User: The target is a DUF1048 domain-containing protein from Nocardia wallacei.

Target sequence: MGIRDIVEGKREWRAHMARVKSLPSDYQIVYQEMQKYFFKVGPVELADGSLLSGVVDFFEEGVADGKGVMELIGDDVAAFCDDLIKDSPTYADIYQAAAREATPGTK

Starting antibody Fv, numbered sequentially along each chain: VH: EVQLVESGGGLVQPGGSLRLSCAASGFPIYLFAIHWVRQAPGKGLEWVAYIFSYKSKISYADSVKGRFTISADTSKNTAYLQMNSLRAEDTAVYYCARVRVFGFLEDLLGDDVDNIYWGQGTLVTVSS VL: DIQMTQSPSSLSASVGDRVTITCRASQSIDDVLAWYQQKPGKAPKLLIYSADILESGVPSRFSGSRSGTDFTLTISSLQPEDFATYYCQQDYNDGWTFGQGTKVEIK

This is the structural model for those sequences.
Amino acid sequence: MGIRDIVEGKREWRAHMARVKSLPSDYQIVYQEMQKYFFKVGPVELADGSLLSGVVDFFEEGVADGKGVMELIGDDVAAFCDDLIKDSPTYADIYQAAAREATPGTK
Amino acid sequence: EVQLVESGGGLVQPGGSLRLSCAASGFPIYLFAIHWVRQAPGKGLEWVAYIFSYKSKISYADSVKGRFTISADTSKNTAYLQMNSLRAEDTAVYYCARVRVFGFLEDLLGDDVDNIYWGQGTLVTVSS
Amino acid sequence: DIQMTQSPSSLSASVGDRVTITCRASQSIDDVLAWYQQKPGKAPKLLIYSADILESGVPSRFSGSRSGTDFTLTISSLQPEDFATYYCQQDYNDGWTFGQGTKVEIK
Repeated sequence: MGIRDIVEGKREWRAHMARVKSLPSDYQIVYQEMQKYFFKVGPVELADGSLLSGVVDFFEEGVADGKGVMELIGDDVAAFCDDLIKDSPTYADIYQAAAREATPGTK
Repeated sequence: EVQLVESGGGLVQPGGSLRLSCAASGFPIYLFAIHWVRQAPGKGLEWVAYIFSYKSKISYADSVKGRFTISADTSKNTAYLQMNSLRAEDTAVYYCARVRVFGFLEDLLGDDVDNIYWGQGTLVTVSS
Repeated sequence: DIQMTQSPSSLSASVGDRVTITCRASQSIDDVLAWYQQKPGKAPKLLIYSADILESGVPSRFSGSRSGTDFTLTISSLQPEDFATYYCQQDYNDGWTFGQGTKVEIK
């Protein structure tokens, strides 16, 4: 793990953001709100890019179907995000799981 | 504030053991590759091992395989280097370094996230 | 095993001089090479990664280049603060390999 991984990670993220920038403007606005939300929550699927790539895949399908973004996801962006990650652990959960003094699985 | 602090160095006899710690703050070590690199007095840099907890990857230099074990405790945000069967040629300053692997960290942590960040080092002396 | 042969082992130069340091890889490593600066009693500092990409905050007088398996670090106009030892590093395979180092002394 070193220089190659640094370069590949940057290339992959920039290619992902280029896909976002190719979306219609209403989709881009919602994508940015979703990205901010996920960066705050920190779900583990964020790290390998599968969560955000899956969002873009879903938006591209909605565009191909001729839908507006709110028609696709509804009016409550945060509720939609919560549903996507409802069973996902977060980075905070990973940090705190072994530090908790409660019985295993109670947090 | 990003910090990476090595500790646990000292004087040990040949054949002895030490455990080094690499304590991180300001970032989660789980998302970074953590390397140990050593430098004998007046000599060059020598890579020792790395751990990347997210992908469960570990690798060692041939010179330390079977004697050294790298590990991480994500709850303490600390990586460790267990050094057994120490030899005089293991005498060095031991550095830990983190590597920014994920591209999204550029936007999460800011554009000024160092691609490779080094701690201050801890001295290990193996002498009779 | 990939060997990195660094030259010269030391050099002396005056402020304002152009300085070149070379590393040769024993086999192809693509551009998977970094350059570090190390001052006495301090940890190494990344200058350049991926052969020619300048790390953020590094002065533009530092540059890197590649020709096949030959890699060059150039300091276009040596400054007093550039007195240090410089290392190349590859990680094309799993694990890191450093060159032997070049000590740059100011006349």

Reply: All structures and outcomes here come from comparing computed predictions, not from measurements.

User: With H: and L: marking the antibody's heavy and light chains, and target residues unprefixed, what does H:Y30K/H:F52Y/H:F102I/L:Y92H do in the first round?

Reply: It ranks lower, so the starting design remains the template. H:Y30 lies against I94 and H:F102 against A47, and neither replacement holds a lasting contact. H:Y52 still meets M1, and L:H92 hydrogen-bonds to R4. Losing the aromatic contacts may outweigh that bond.

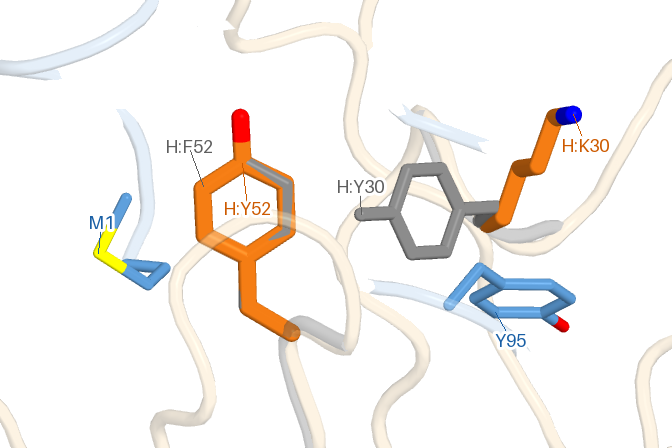
H:Y30K/H:F52Y near M1 and Y95, with the old binder laid onto the new pose; old side chains are gray, new ones orange and target residues blue. Only one of the repeated predictions is pictured each time, with dashes for its possible hydrogen bonds; some don't hold up in repeat predictions, and the text doesn't count them.

User: What about H:V101F/H:L108F/L:Y49R?

Reply: This is predicted to weaken binding greatly and is dropped. The variant has no reliable placement, so explanations are guesses. In the template, H:V101 sits against M1 and D5, and H:L108 against F39. Framework residue L:Y49 covers I6 and V7 and hydrogen-bonds to K10, whose positive charge might repel an arginine.

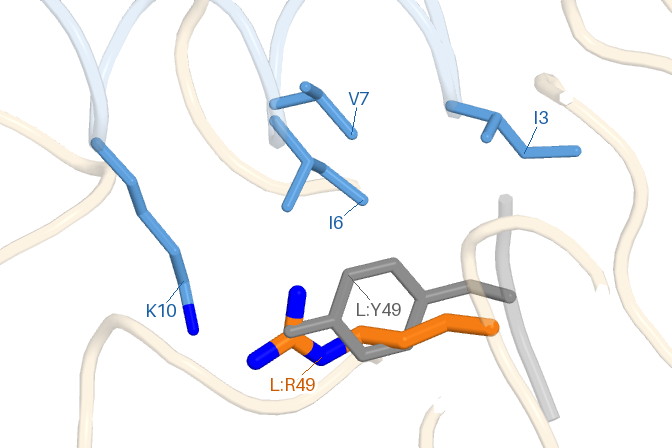
L:Y49R near I3, I6, V7 and K10, with the variant laid onto the earlier design's pose.

User: And H:D107L/H:N115Y/L:A34V/L:Y92N?

Reply: It ranks far lower, with no dependable pose, and the template stays. Leucine cannot make the hydrogen bond from H:D107 to W13. The other mutations alter residues touching I6, I3 and R4, so the cause cannot be singled out.

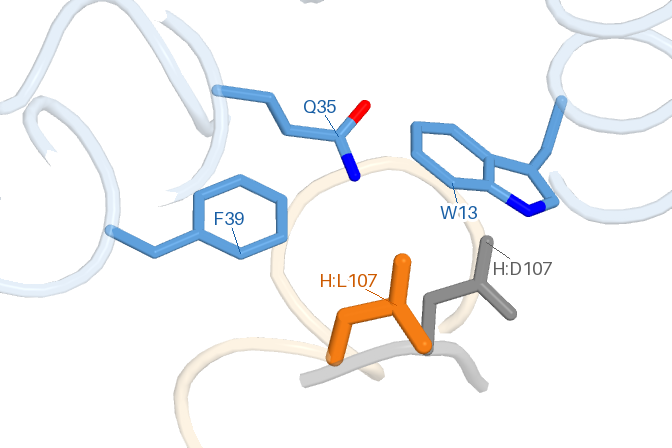
H:D107L with the target's W13, Q35 and F39.

User: How does H:Y54R/H:D107T/L:Y49V/L:S50T fare?

Reply: It is predicted to diminish binding sharply and is discarded. Its placement is uncertain, but it replaces the template's hydrogen-bond partners for D48, W13 and K10 all at once, which may be too much. L:S50 only grazes I3 and V7.

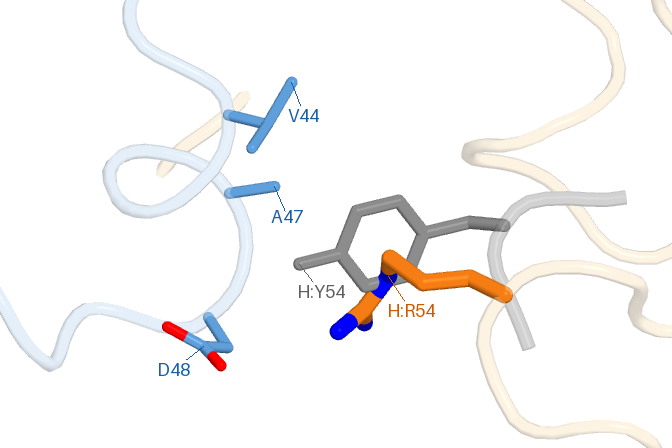
H:Y54R with the target's V44, A47 and D48.

User: What happens with H:L31F/H:Y54K/H:R100F/H:N115S?

Reply: It ranks much lower, leaving the template unchanged. H:F31 reaches A47 as well as Y91, and H:S115 keeps the I6 contact. However, H:K54 loses the tyrosine's hydrogen bond to D48, and H:F100 only brushes the target. H:Y30 also leaves I94, H:V101 leaves M1 and H:F102 leaves A47. This scattered loosening may explain the drop.

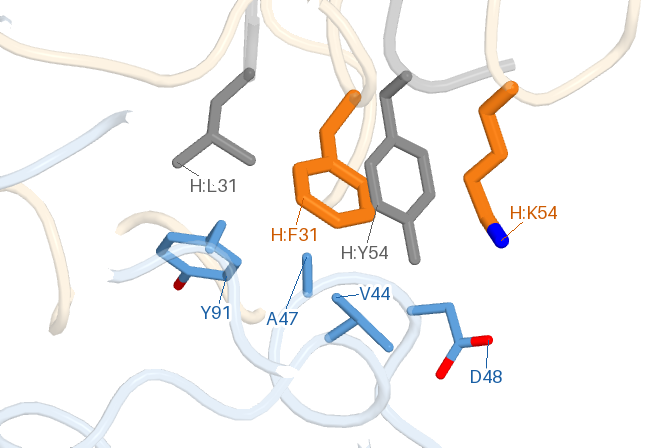
H:L31F/H:Y54K with the target's V44, A47, D48 and Y91.

User: Next is H:A33L/H:G103Y/H:N115Q/L:W96T.

Reply: Binding is predicted to weaken greatly, and the set is dropped. No trustworthy pose emerges. In the template, H:A33 touches M1 and L:W96 hydrogen-bonds to its backbone, so this pocket may be disrupted. Tyrosine might also crowd H:G103's spot beside G9, K10 and W13.

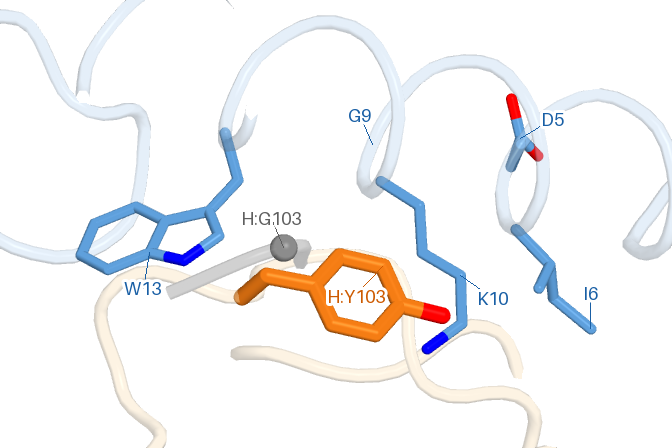
H:G103Y with the target's D5, I6, G9, K10 and W13.

User: What does H:P28Y/H:F52V/H:V101S/L:D91H give?

Reply: It ranks far lower, without a credible pose, so the template stands. H:F52 and H:V101 give M1 a nonpolar lining, L:D91 hydrogen-bonds to the backbone of G2 and I3, and H:P28 touches Y95. Disturbing the hold on the target's N-terminus is a plausible cause.

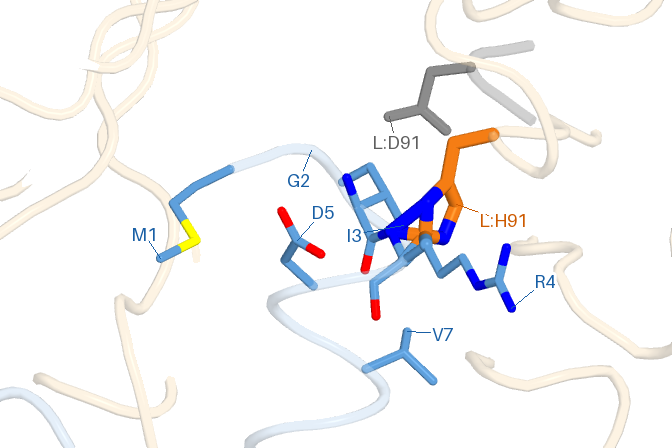
L:D91H with the target's M1, G2, I3, R4 and D5.

User: And H:F104I/H:L109F/H:N115D?

Reply: This is predicted to strengthen binding and becomes the template. In CDR-H3, H:D115 keeps the I6 contact and adds a salt bridge to K10. H:F109 reaches Y91, which the leucine did not hold, and H:I104 keeps the phenylalanine's partners W13, F39, L46 and A47. H:L108 also gains L46 and Y91. Charge pairing and added nonpolar contact probably outweigh losses elsewhere, such as H:Y30 leaving I94.

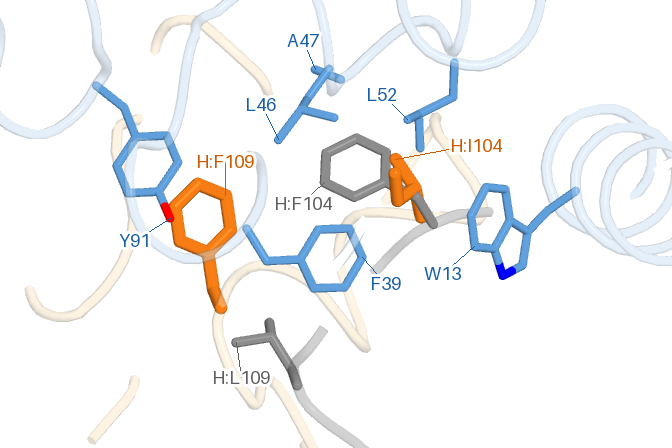
H:F104I/H:L109F with the target's W13, F39, L46, A47 and Y91.

User: How about H:F102K/H:I104Y/L:V32Y/L:A34I?

Reply: It ranks much lower and is set aside, with its placement unresolved. Lysine replaces a ring lying against A47 and D48, and tyrosine brings a hydroxyl to the largely nonpolar W13/F39/L46 patch. Both light-chain mutations add bulk beside I3. Any of these could contribute.

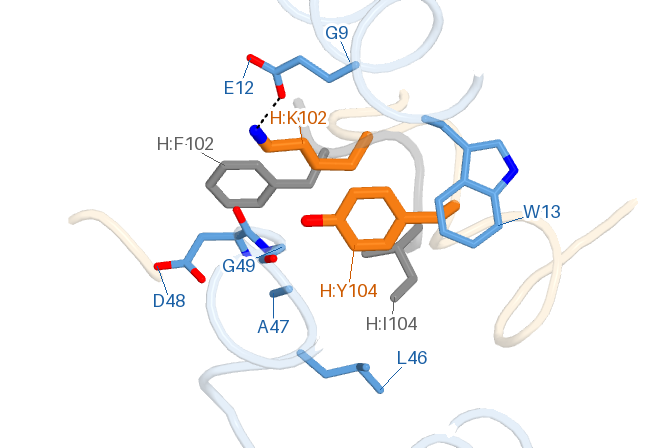
H:I104Y/H:F102K with the target's W13, L46, A47 and D48.

User: What comes of H:L31F/H:Y54S/H:R100A/H:I104F?

Reply: It is predicted to boost binding, and all four mutations carry forward. H:F31 spans L46, A47 and Y91, where leucine met only A47, and neighboring H:Y30 gains V44 and Y91. H:A100 removes a positive charge near K10, likely easing repulsion. The restored H:F104 holds W13, F39 and L46, while H:S54 gives up the D48 hydrogen bond. H:L31F also appeared in round 5, so its companions evidently matter.

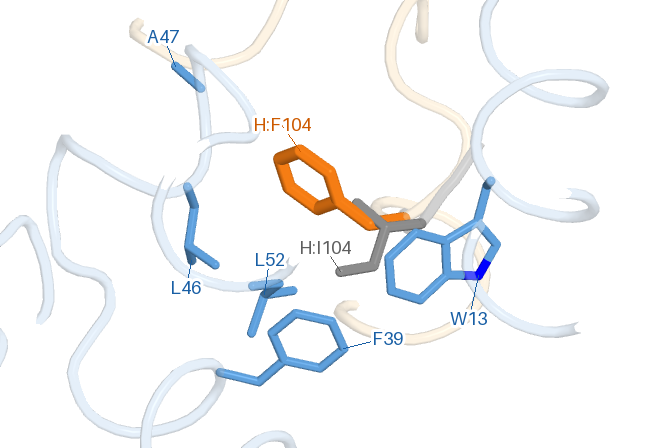
H:I104F with the target's W13, F39, L46, A47 and L52.

User: And H:Y30N/H:S54T/H:F102A?

Reply: It ranks lower and is not kept. H:T54 gains contact with A47 and D48, but H:N30 loses the ring's hold on V44 and Y91, and H:A102 only skims A47. H:K55's hydrogen bond to the A47 backbone goes too. As in round 1, giving up both rings together appears costly.

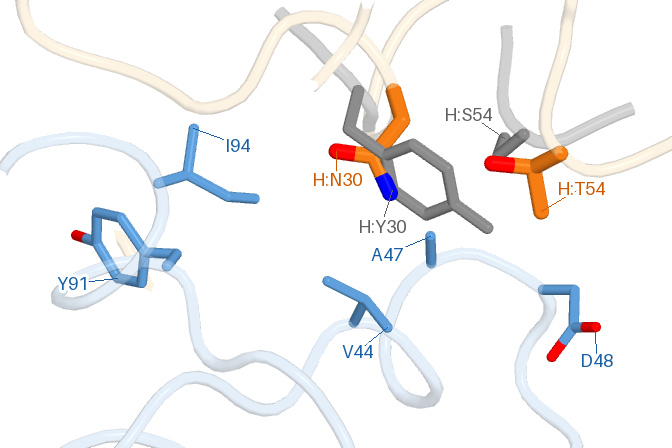
H:Y30N/H:S54T with the target's V44, A47, D48, Y91 and I94.

User: What about H:P28V/H:F102L/H:V113L/L:V32I?

Reply: This ranks higher and is the new template. H:V28 keeps Y91 and Y95 and adds a backbone hydrogen bond to Y95, plausibly because valine has the amide hydrogen proline lacks. H:F27's backbone bonds to Y95 too. L:I32 reaches I3 as well as R4, H:L102 retains A47, and H:L113 has no lasting contact. Elsewhere, H:E106 gains W13 and a salt bridge to R14. No single mutation can take the credit.

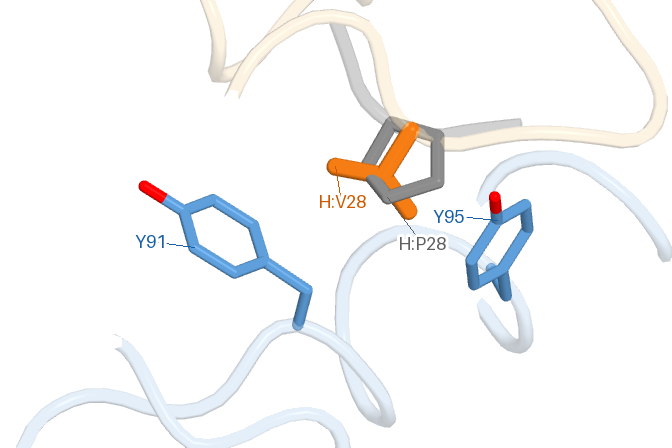
H:P28V with the target's Y91 and Y95.

User: How does H:Y30H/H:F52I/H:V101P/L:S50D do?

Reply: It is predicted to diminish binding greatly, so the template stays. The model cannot place it reliably. H:Y30 normally touches V44, and L:S50 sits at the fringe of I3 and V7. As in round 7, H:F52 and H:V101 change together, which suggests the lining around M1 is sensitive.

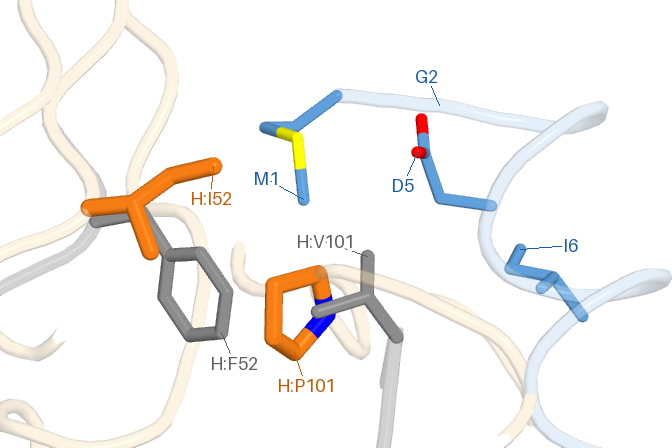
H:V101P/H:F52I near M1, G2, D5 and I6, with the variant laid onto the earlier design's pose.

User: Then H:F27I/H:L102W/L:Y49S?

Reply: Binding is predicted to weaken, and the set is dropped. H:W102 adds a hydrogen bond to the A47 backbone, but H:K55 loses its own, and H:I27 no longer bonds to Y95. Serine is probably too small to cover I3, I6 and V7 as L:Y49 does.

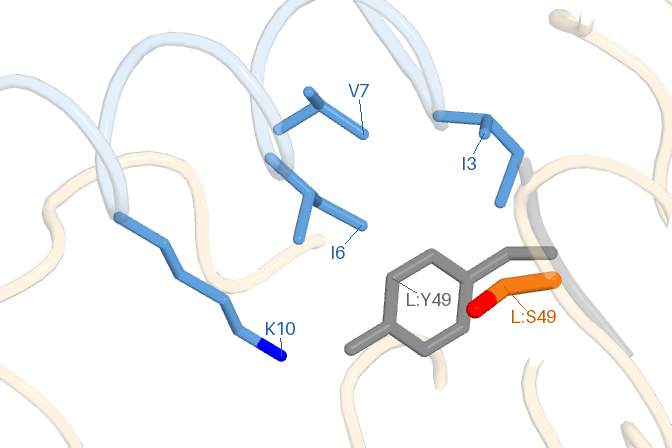
L:Y49S with the target's I3, I6, V7 and K10.

User: What does H:F27Q/H:L102Q/H:F104Y/H:L108I do?

Reply: It ranks far lower and is discarded. H:Q102 hydrogen-bonds to the backbone of A47, H:Y104 to that of L46 and A47, and H:I108 keeps F39. Yet position H:27 loses Y95, H:F31 loses L46 and H:E106 loses W13. Polar groups may suit this greasy patch poorly, though the contacts do not fully explain so large a drop.

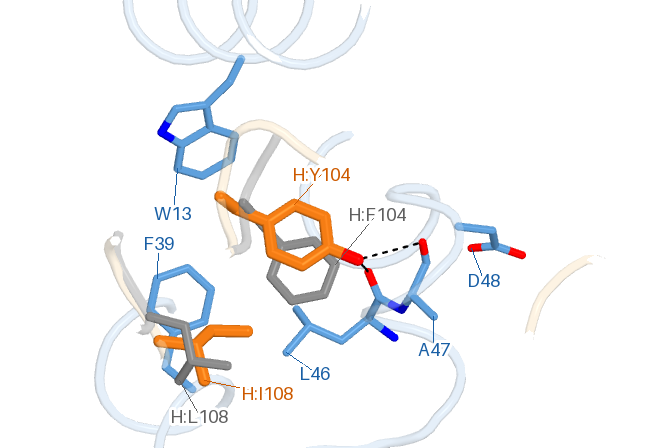
H:F104Y/H:L108I with the target's W13, F39, L46, A47 and D48.

User: And H:Y30W/H:A100G/H:E106D/H:D115Y?

Reply: It ranks lower, and the template holds. The shorter H:D106 keeps a salt bridge to K10 but loses R14 and W13. H:Y115 swaps its salt bridge to K10 for a hydrogen bond. H:W30 adds a bond to the V44 backbone, while H:G100, like alanine, hardly reaches I6. Poorer charge pairing is a likely cost.

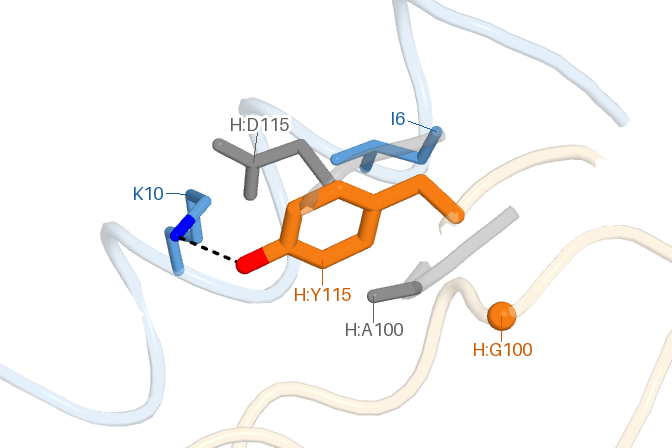
H:D115Y/H:A100G with the target's I6 and K10.

User: What about H:V101I/H:G103P/H:E106K/L:I32V?

Reply: It is predicted to diminish binding and is not adopted. H:K106 replaces salt bridges to K10 and R14 with a positive charge near K10, the likeliest problem. L:V32 also loses I3. H:I101 keeps M1 and D5, and H:P103 settles against G9, E12 and W13.

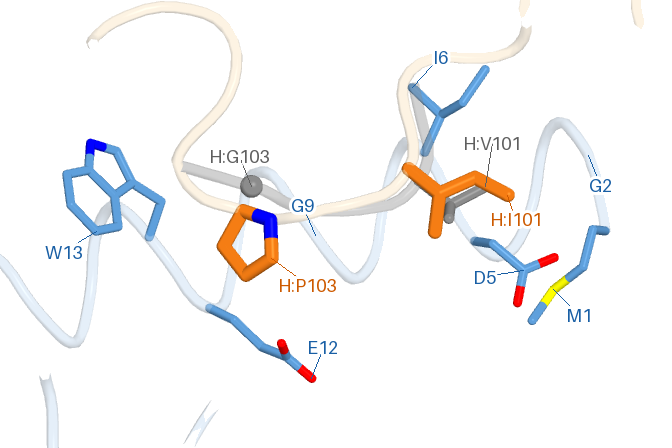
H:V101I/H:G103P with the target's M1, D5, G9, E12 and W13.

User: Which design is best overall?

Reply: The round 12 design, which ranks far higher than the start and has a confidently predicted interface. It carries H:P28V/H:L31F/H:Y54S/H:R100A/H:F102L/H:L109F/H:V113L/H:N115D/L:V32I.

Its sequence is: VH: EVQLVESGGGLVQPGGSLRLSCAASGFVIYFFAIHWVRQAPGKGLEWVAYIFSSKSKISYADSVKGRFTISADTSKNTAYLQMNSLRAEDTAVYYCARVAVLGFLEDLFGDDLDDIYWGQGTLVTVSS VL: DIQMTQSPSSLSASVGDRVTITCRASQSIDDILAWYQQKPGKAPKLLIYSADILESGVPSRFSGSRSGTDFTLTISSLQPEDFATYYCQQDYNDGWTFGQGTKVEIK

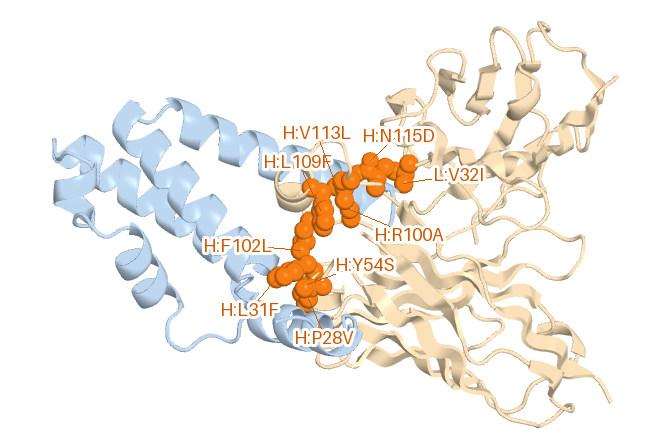
The final complex, with the target pale blue, the binder pale orange and side chains that differ from the start as orange spheres.

User: What does this target want from a binder?

Reply: The predictions favor a snug hold on its N-terminus. Small H:A33 and H:V101 and aromatic H:Y50 and H:F52 surround M1, while H:H35, L:W96 and L:D91 hydrogen-bond to the backbone of the first few residues. L:I32, L:A34 and the ring of L:Y49 cover the nonpolar face formed by I3, I6 and V7.

Near K10 and R14, they favor acids, with a long glutamate at H:106 and aspartate at H:115, alongside a small neutral residue at H:100. H:D107 supplies a hydrogen bond to W13. The surface spanning W13, F39, V44, L46, A47 and Y91 suits hydrophobic side chains: rings at H:30 and H:31, phenylalanine or isoleucine at H:104, and leucines at H:102 and H:108. Valine at H:28 leaves the backbone free to bond with Y95.

They disfavor positive charge near K10, a stripped-down lining around M1, and trading nonpolar contact for extra hydrogen bonds around L46 and A47. Because mutations come in groups, each single-position preference remains an inference.